# Side-chain replacements in a minibinder against acylphosphatase

The target is acylphosphatase from the Terrabacteria group.

Target sequence: MTGLTRIHAVVTGRVQGVGFRWATLETAERLGLAGWVRNRADGSVELEAQGSPAALDQLRAFLAEGPSWARVDGVAVEERAVREGDAGFTVR

Starting binder: DDPEELRRARRVYREVMRRAEELRRQGDPATARSALEELDALVDLVVRGDAPAFRRRARALLEELSQ

In silico complex, binder last:
């Protein structure tokens, strides 16, 4: 009942080349989230993350700020279907 | 890549990040920014399953930044 939620997020701004993918990975691992993060060709950072709503709230707070060298202009979040058996967090 | 290779890659990544922050504090943010951009581009080696290559190149970058 305290079920999993999965989100898809796109982070815009000066967010590539500043360590965003690894900072997201480390944050997600600390929070016990499953999913992935990647750089997109349009300069944004895209991710999916799955876990408890509380863990996802903390991830969203991190995404809004980013690592110290980033300038986050926006974070677009959408809910996605939970993937059964998904575990671990990777960089793509 | 196996878990141990990934742990080693993350350790080197953190060392480069720490050195880049030191350079910024020492008044050389341009070198720090260039190092961060290079390090982030090297992450694609990990994406392709070549954590050992990432470690070698990230370690070389770290040595360069320590001069």
């Amino acid at each position: 009942m305290t079920g999993l939620t999965r989100i898809h997020a796109v982070v815009t701004g000066r967010v590539q080349g500043v360590g965003f993918r690894w900072a997201t990975l480390e944050t997600a691992e600390r929070l016990g989230l499953a999913g992935w993060v990647r750089n997109r060709a349009d300069g944004s950072v895209e991710l999916e993350a799955q876990g408890s709503p509380a863990a996802l709230d903390q991830l969203r707070a991190f995404l809004a700020e980013g690592p110290s060298w980033a300038r986050v202009d926006g974070v677009a979040v959408e809910e996605r279907a939970v993937r059964e058996g998904d575990a671990g967090f990777t960089v793509r | 890549d196996d878990p141990e290779e990934l742990r080693r890659a993350r350790r080197v990544y953190r060392e480069v990040m720490r050195r880049a922050e030191e350079l910024r504090r020492q008044g050389d943010p341009a070198t720090a920014r260039s190092a961060l951009e290079e390090l982030d581009a090297l992450v694609d080696l990990v994406v392709r399953g070549d954590a050992p290559a990432f470690r070698r190149r990230a370690r070389a970058l770290l040595e360069e930044l320590s001069q």

Every structure here is computed, and every binding outcome is inferred from those models rather than measured.

## V47→A

Binder V47, on helix 2, rests against target V91 and R92. What happens when it becomes alanine?

Prediction: The modelled interface improves greatly, making this variant the running best. A47 keeps the same partners, and binder V43 now reaches target V91. The smaller side chain probably lets the helix settle closer.

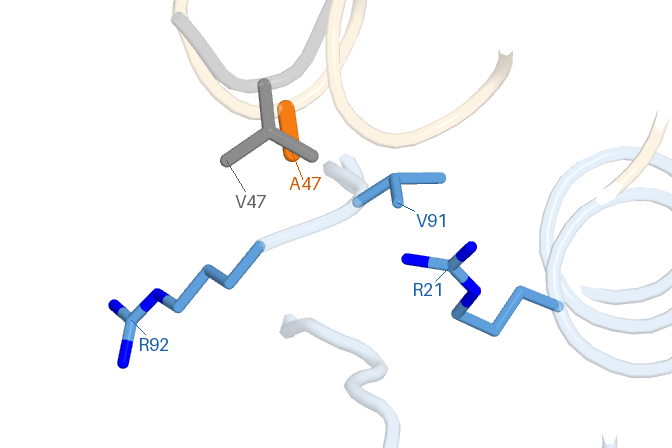
V47→A beside target V91 and R92, with the old side chain gray, the new one orange and target residues blue. These views use one predicted model apiece and draw its polar contacts as dashes; the text counts only contacts that most of the models share.

## D40→Y + V43→R

On helix 2, binder D40 hydrogen-bonds to the target's G17 backbone and forms a salt bridge with its R21, while V43 touches target R21, W22 and V91. How do tyrosine and arginine fare here?

Prediction: The variant scores far below the running best. It cannot be placed reliably on the target, so its contacts are unknown. Removing an acid and adding a positive charge near target R21 may both contribute.

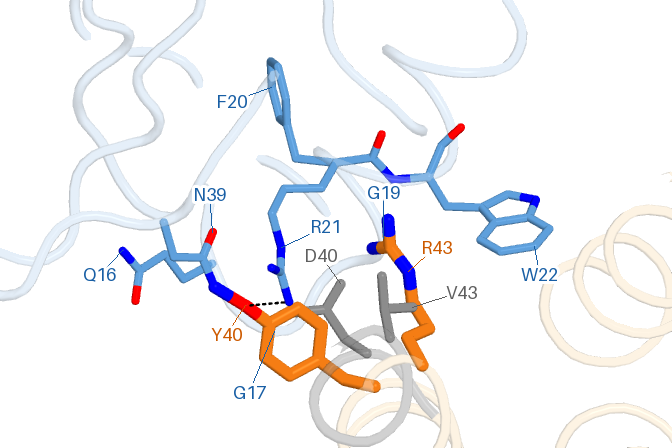
D40→Y + V43→R with target G17, R21 and W22.

## D1→N + A35→G

Neither the binder's N-terminal D1 nor A35 on helix 2 touches the target consistently. Does replacing them with asparagine and glycine matter?

Prediction: Predicted binding is sharply reduced. N1 meets target T90 and hydrogen-bonds to the V91 backbone. Helix 1 gains contacts too, but binder R10 leaves target W22. Glycine may destabilize helix 2, though neither replacement is tested alone.

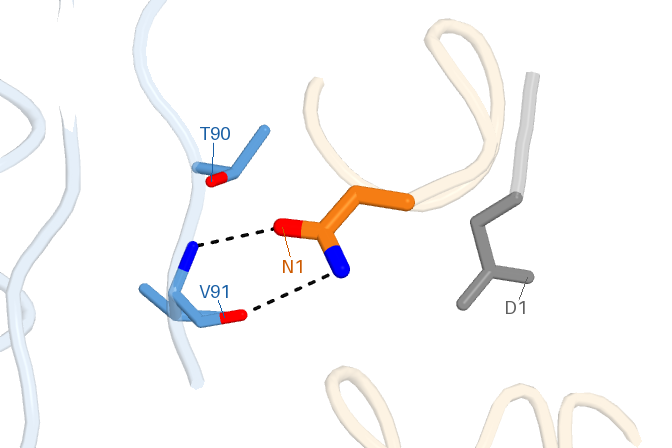
D1→N near target T90 and V91, with the old binder overlaid on the new pose.

## E21→N

Binder E21, on helix 1, hydrogen-bonds to target W69. What does a shorter, uncharged asparagine do?

Prediction: The replacement is predicted to be neutral and is not carried forward. N21 keeps the hydrogen bond, and binder R14 gains a salt bridge to target E26. A charge at position 21 seems unnecessary.

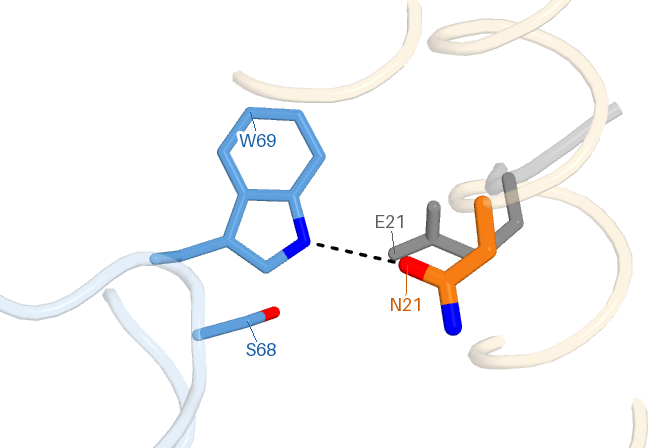
E21→N beside target S68 and W69.

## V43→E

Binder V43 lies against target R21, W22 and V91. What follows from putting glutamate there?

Prediction: The variant comes out far behind in the prediction. E43 forms a salt bridge with target R21 and keeps W22 but loses V91, while polar contacts appear elsewhere. These gains probably cannot repay the cost of partly burying a charge.

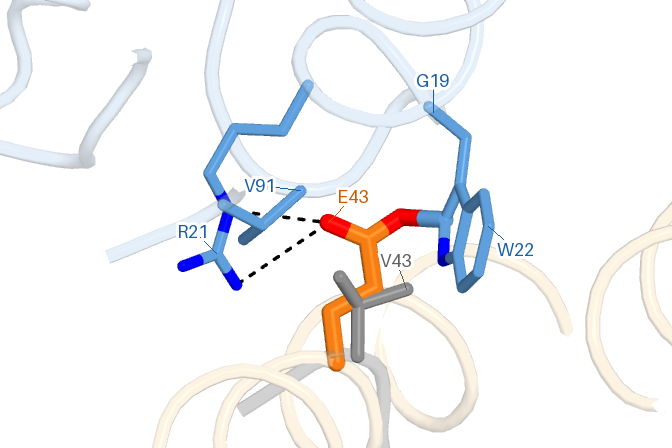
V43→E among target R21, W22 and V91.

## E37→L + A47→T

On helix 2, binder E37 only grazes target G17, and A47 contacts target V91 and R92. How do leucine and threonine compare?

Prediction: The modelled interface deteriorates markedly. L37 remains peripheral, while T47 hydrogen-bonds to the target's V91 backbone and touches R92. Threonine is branched like valine and may bring back crowding, but its effect is not isolated.

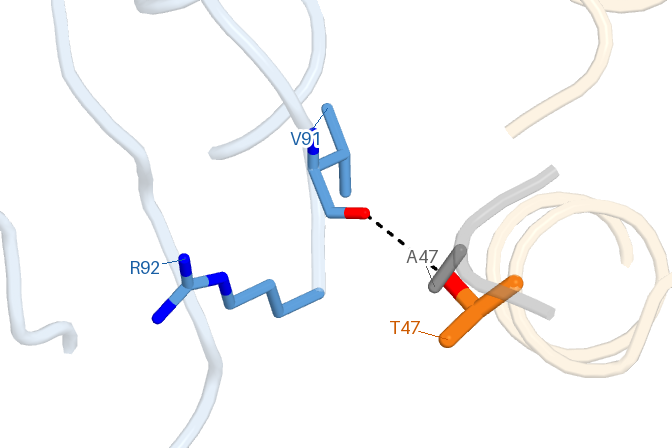
A47→T against target V91 and R92.

## V43→Y

What if binder V43, which touches target R21, W22 and V91, becomes an aromatic tyrosine?

Prediction: This is predicted to be strongly deleterious. Y43 retains target W22 and V91 but loses R21. Together with the glutamate result, that suggests a space suited to a compact, nonpolar side chain.

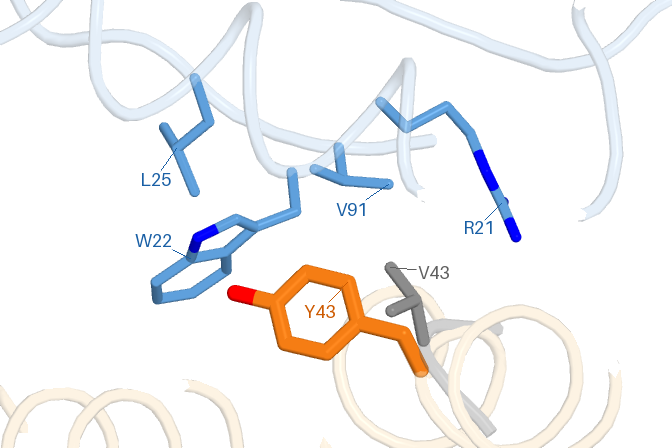
V43→Y with target R21, W22, L25 and V91.

## E21→D + P29→L

Binder E21 hydrogen-bonds to target W69, which P29 on helix 2 just brushes. What comes of aspartate and leucine at these positions?

Prediction: The pair scores far below the running best. D21 keeps the hydrogen bond and L29 leans on target W69, so the contacts do not explain the drop.

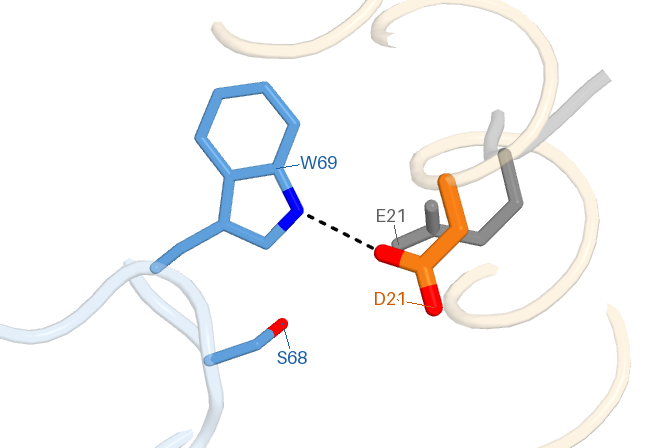
E21→D next to target S68 and W69.

## R7→D + R10→H

On helix 1, binder R7 has no lasting target contact, while R10 touches target W22 and forms a salt bridge with E29. What changes with aspartate and histidine?

Prediction: Predicted binding is improved, and both replacements join the running best. H10 hydrogen-bonds to target W22 and E29 and nestles against W22, L25 and E26. Binder A9 and V46 also gain contact with target W22. Histidine may fit this target helix more snugly, although D7 could contribute by lowering the binder's local positive charge.

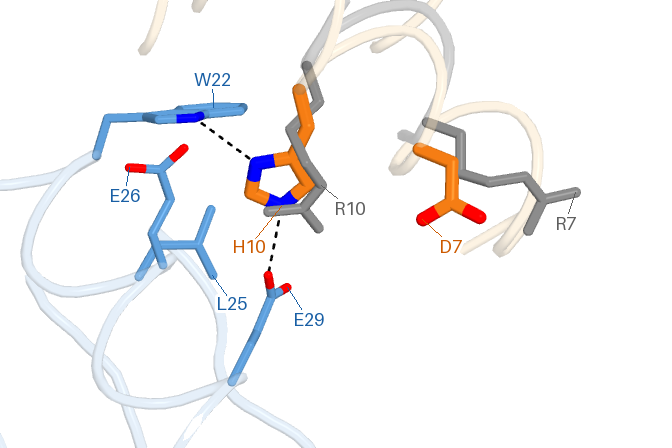
R7→D + R10→H with target W22, L25, E26 and E29.

## A20→I + P29→L

Binder A20, on helix 1, makes no consistent contact, and P29 skims target W69. How does the design respond to isoleucine and leucine?

Prediction: It comes out ahead in the prediction and becomes the running best. I20 reaches target W69, L29 has no stable partner, and binder D40 gains a hydrogen bond to the target's G19 backbone. Extra nonpolar cover for the tryptophan is a plausible cause, though I20 is not tested alone.

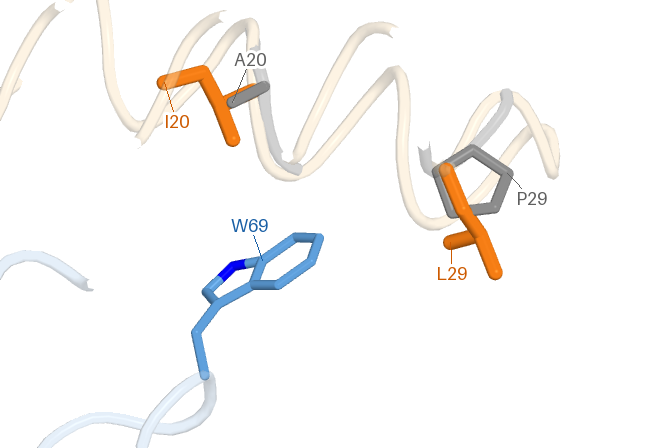
A20→I + P29→L with target W69.

## A47→M

Binder A47 sits against target V91 and R92. What is the effect of a long, flexible methionine?

Prediction: The variant scores below the running best. M47 touches the same residues and adds no new partner, consistent with limited room at this position.

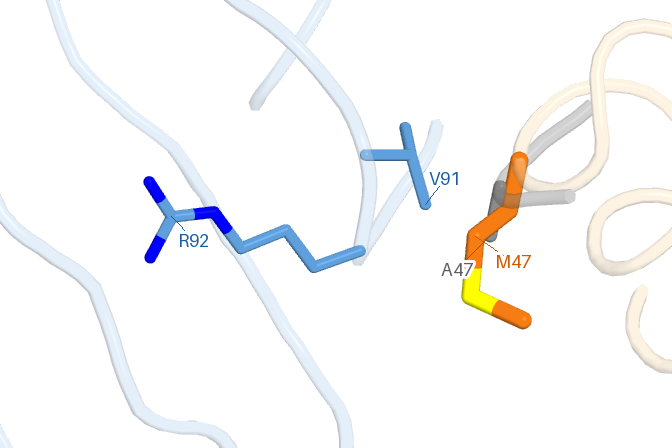
A47→M beside target V91 and R92.

## L6→M + R24→A

On helix 1, binder L6 lightly brushes target E29, while R24 hydrogen-bonds to target S68 and lies along W69. What do methionine and alanine bring?

Prediction: Predicted binding is essentially unchanged, and the running best stays. M6 reaches target W22 and A24 still touches W69, but binder I20 and E21 lose their interactions with that residue. The gains and losses may cancel.

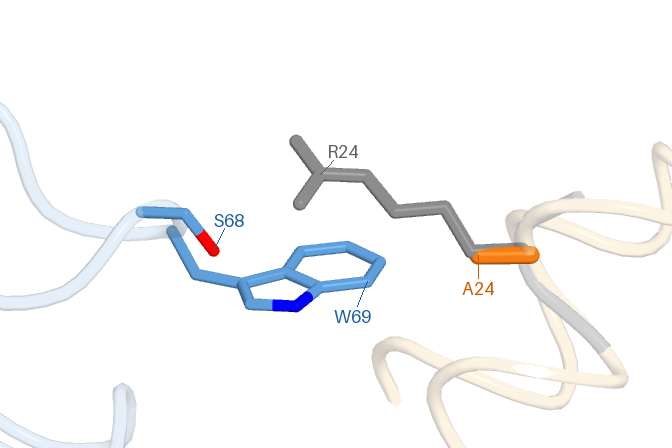
R24→A near target S68 and W69.

## E21→I + D44→Y

Binder E21 hydrogen-bonds to target W69, and D44 on helix 2 forms a salt bridge with target R21. What if these acids become isoleucine and tyrosine?

Prediction: The modelled interface deteriorates severely. The binder adopts a different pose, with I21 lacking a steady partner and Y44 touching target W22, A23 and E26, to which it also hydrogen-bonds. The lost polar interactions may have helped set the original orientation.

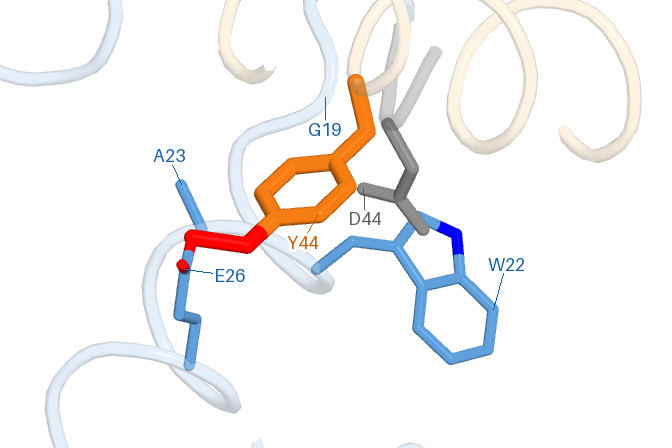
D44→Y near target W22, A23 and E26, with the old binder overlaid on the new pose.

## R24→A + R55→S

Binder R24 engages target S68 and W69, whereas R55 on helix 3 has no regular target contact. What results from shortening them to alanine and serine?

Prediction: The variant scores about level with the running best and is not kept. A24 touches target W69, but the S68 hydrogen bond disappears, as does binder I20's contact with W69. Both appear dispensable here.

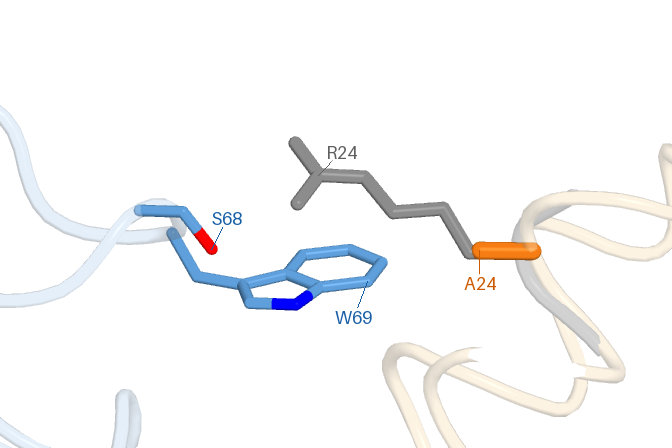
R24→A with target S68 and W69.

## V46→F + A47→L

On helix 2, binder V46 meets target W22, and A47 meets target V91 and R92. How do the larger phenylalanine and leucine perform?

Prediction: Together they are predicted to be deleterious. Both keep their partners, but binder V43 loses contact with target R21 and V91. The added bulk may prop the helix away from the surface.

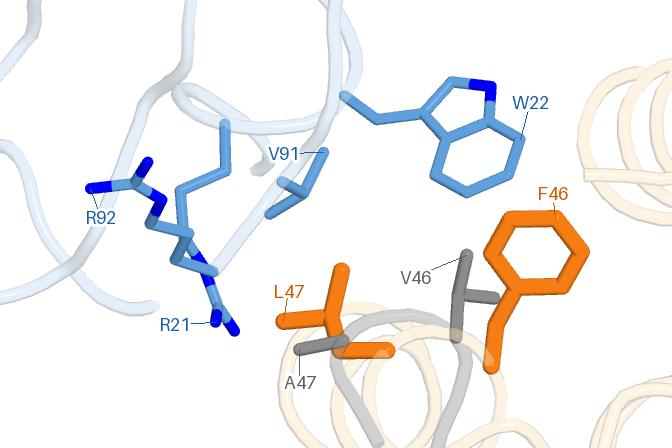
V46→F + A47→L with target R21, W22, V91 and R92.

## L36→M + D40→Y

Binder L36, on helix 2, touches target V18 and W69. Nearby D40 hydrogen-bonds to the target backbone at G17 and G19 and pairs with R21. Where do methionine and tyrosine leave the design?

Prediction: It falls far behind in the prediction, and no dependable binding geometry emerges. Both variants containing Y40 behave this way, which suggests that the target loop needs the small aspartate, although neither isolates that replacement.

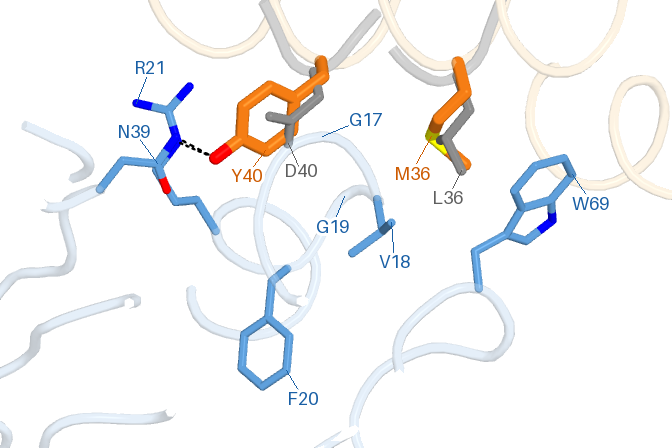
L36→M + D40→Y with target G17, V18, G19, R21 and W69.

## R24→N + R33→K

Binder R24 contacts target S68 and W69. On helix 2, R33 also touches W69 and sits near the similarly charged target R14. Do asparagine and lysine make a difference?

Prediction: The pair is predicted to be neutral and is not adopted. Both residues touch target W69, as binder L29 now does, while I20 loses that contact. The S68 hydrogen bond and the close approach of like charges both vanish, perhaps offsetting each other.

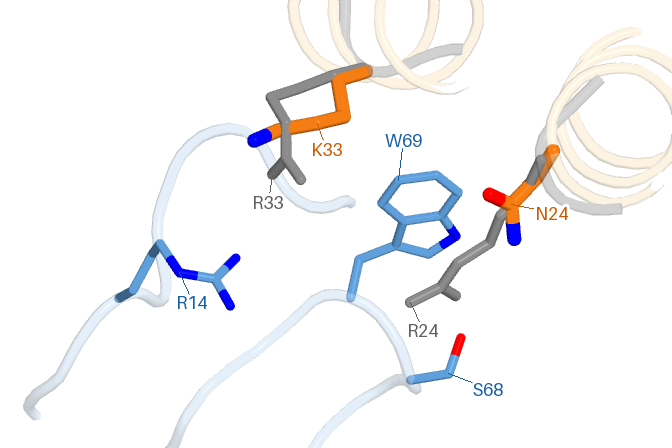
R24→N + R33→K near target R14, S68 and W69.

## L36→F + A47→T

Binder L36 rests on target V18 and W69, and A47 on target V91 and R92. What happens with phenylalanine and threonine?

Prediction: Predicted binding is greatly reduced. Both keep their partners and F36 adds target G19, but binder D40 loses its hydrogen bond to G19, and I20 leaves target W69. The ring may crowd the loop, though T47, also present in an earlier large decline, could be responsible.

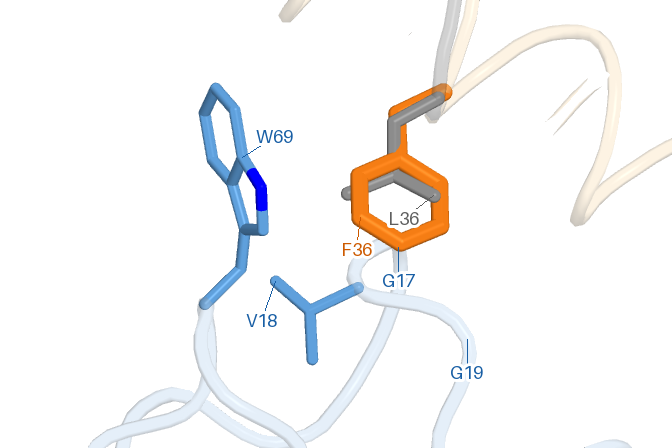
L36→F beside target G17, V18, G19 and W69.

## R24→Q + A47→D

Binder R24 interacts with target S68 and W69, and A47 with target V91 and R92. How does a variant with glutamine and aspartate compare?

Prediction: It scores below the running best. Q24 keeps target W69 but not S68, D47 retains alanine's partners, and binder E21 loses its hydrogen bond to target W69. Since the other variants at position 24 are neutral, aspartate in the apparently tight space at 47 is the likelier cause.

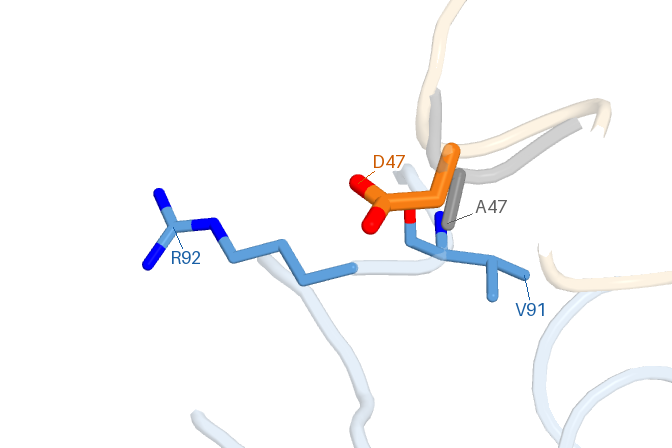
A47→D against target V91 and R92.

## The resulting design

The overall best carries R7→D + R10→H + A20→I + P29→L + V47→A. It scores far above the starting binder, and its interface is predicted with confidence.

Final binder: DDPEELDRAHRVYREVMRRIEELRRQGDLATARSALEELDALVDLVARGDAPAFRRRARALLEELSQ

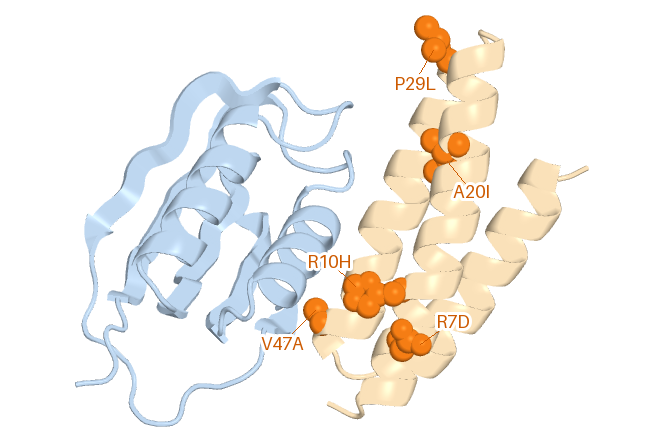
The final complex, with the target pale blue, the binder pale orange and side chains that differ from the start as orange spheres.

## What does this target want from a binder?

On binder helix 2, the predictions favor aspartates at 40 and 44 to pair with target R21, with D40 also hydrogen-bonding to the target's G17 and G19 backbone. Around them, they favor close nonpolar packing: leucine at 36, valines at 43 and 46, and a small alanine at 47. The evidence is clearest at 43 and 47, where single replacements are tested.

The target's tryptophans organize the rest of the modelled interface. Target W22 is met by binder A9, Y13 and a hydrogen-bonding histidine at 10. Target W69 is surrounded by nonpolar binder I20, A32 and L36, with a hydrogen-bond partner at 21, while positions 24 and 33 appear tolerant of change.

The predictions disfavor a charge or large ring at binder position 43 and anything tried that is larger than alanine at 47. They also go against variants that put tyrosine at 40 or 44, or glycine within helix 2. An added salt bridge or hydrogen bond does not by itself improve predicted binding, which seems to depend more on close fit.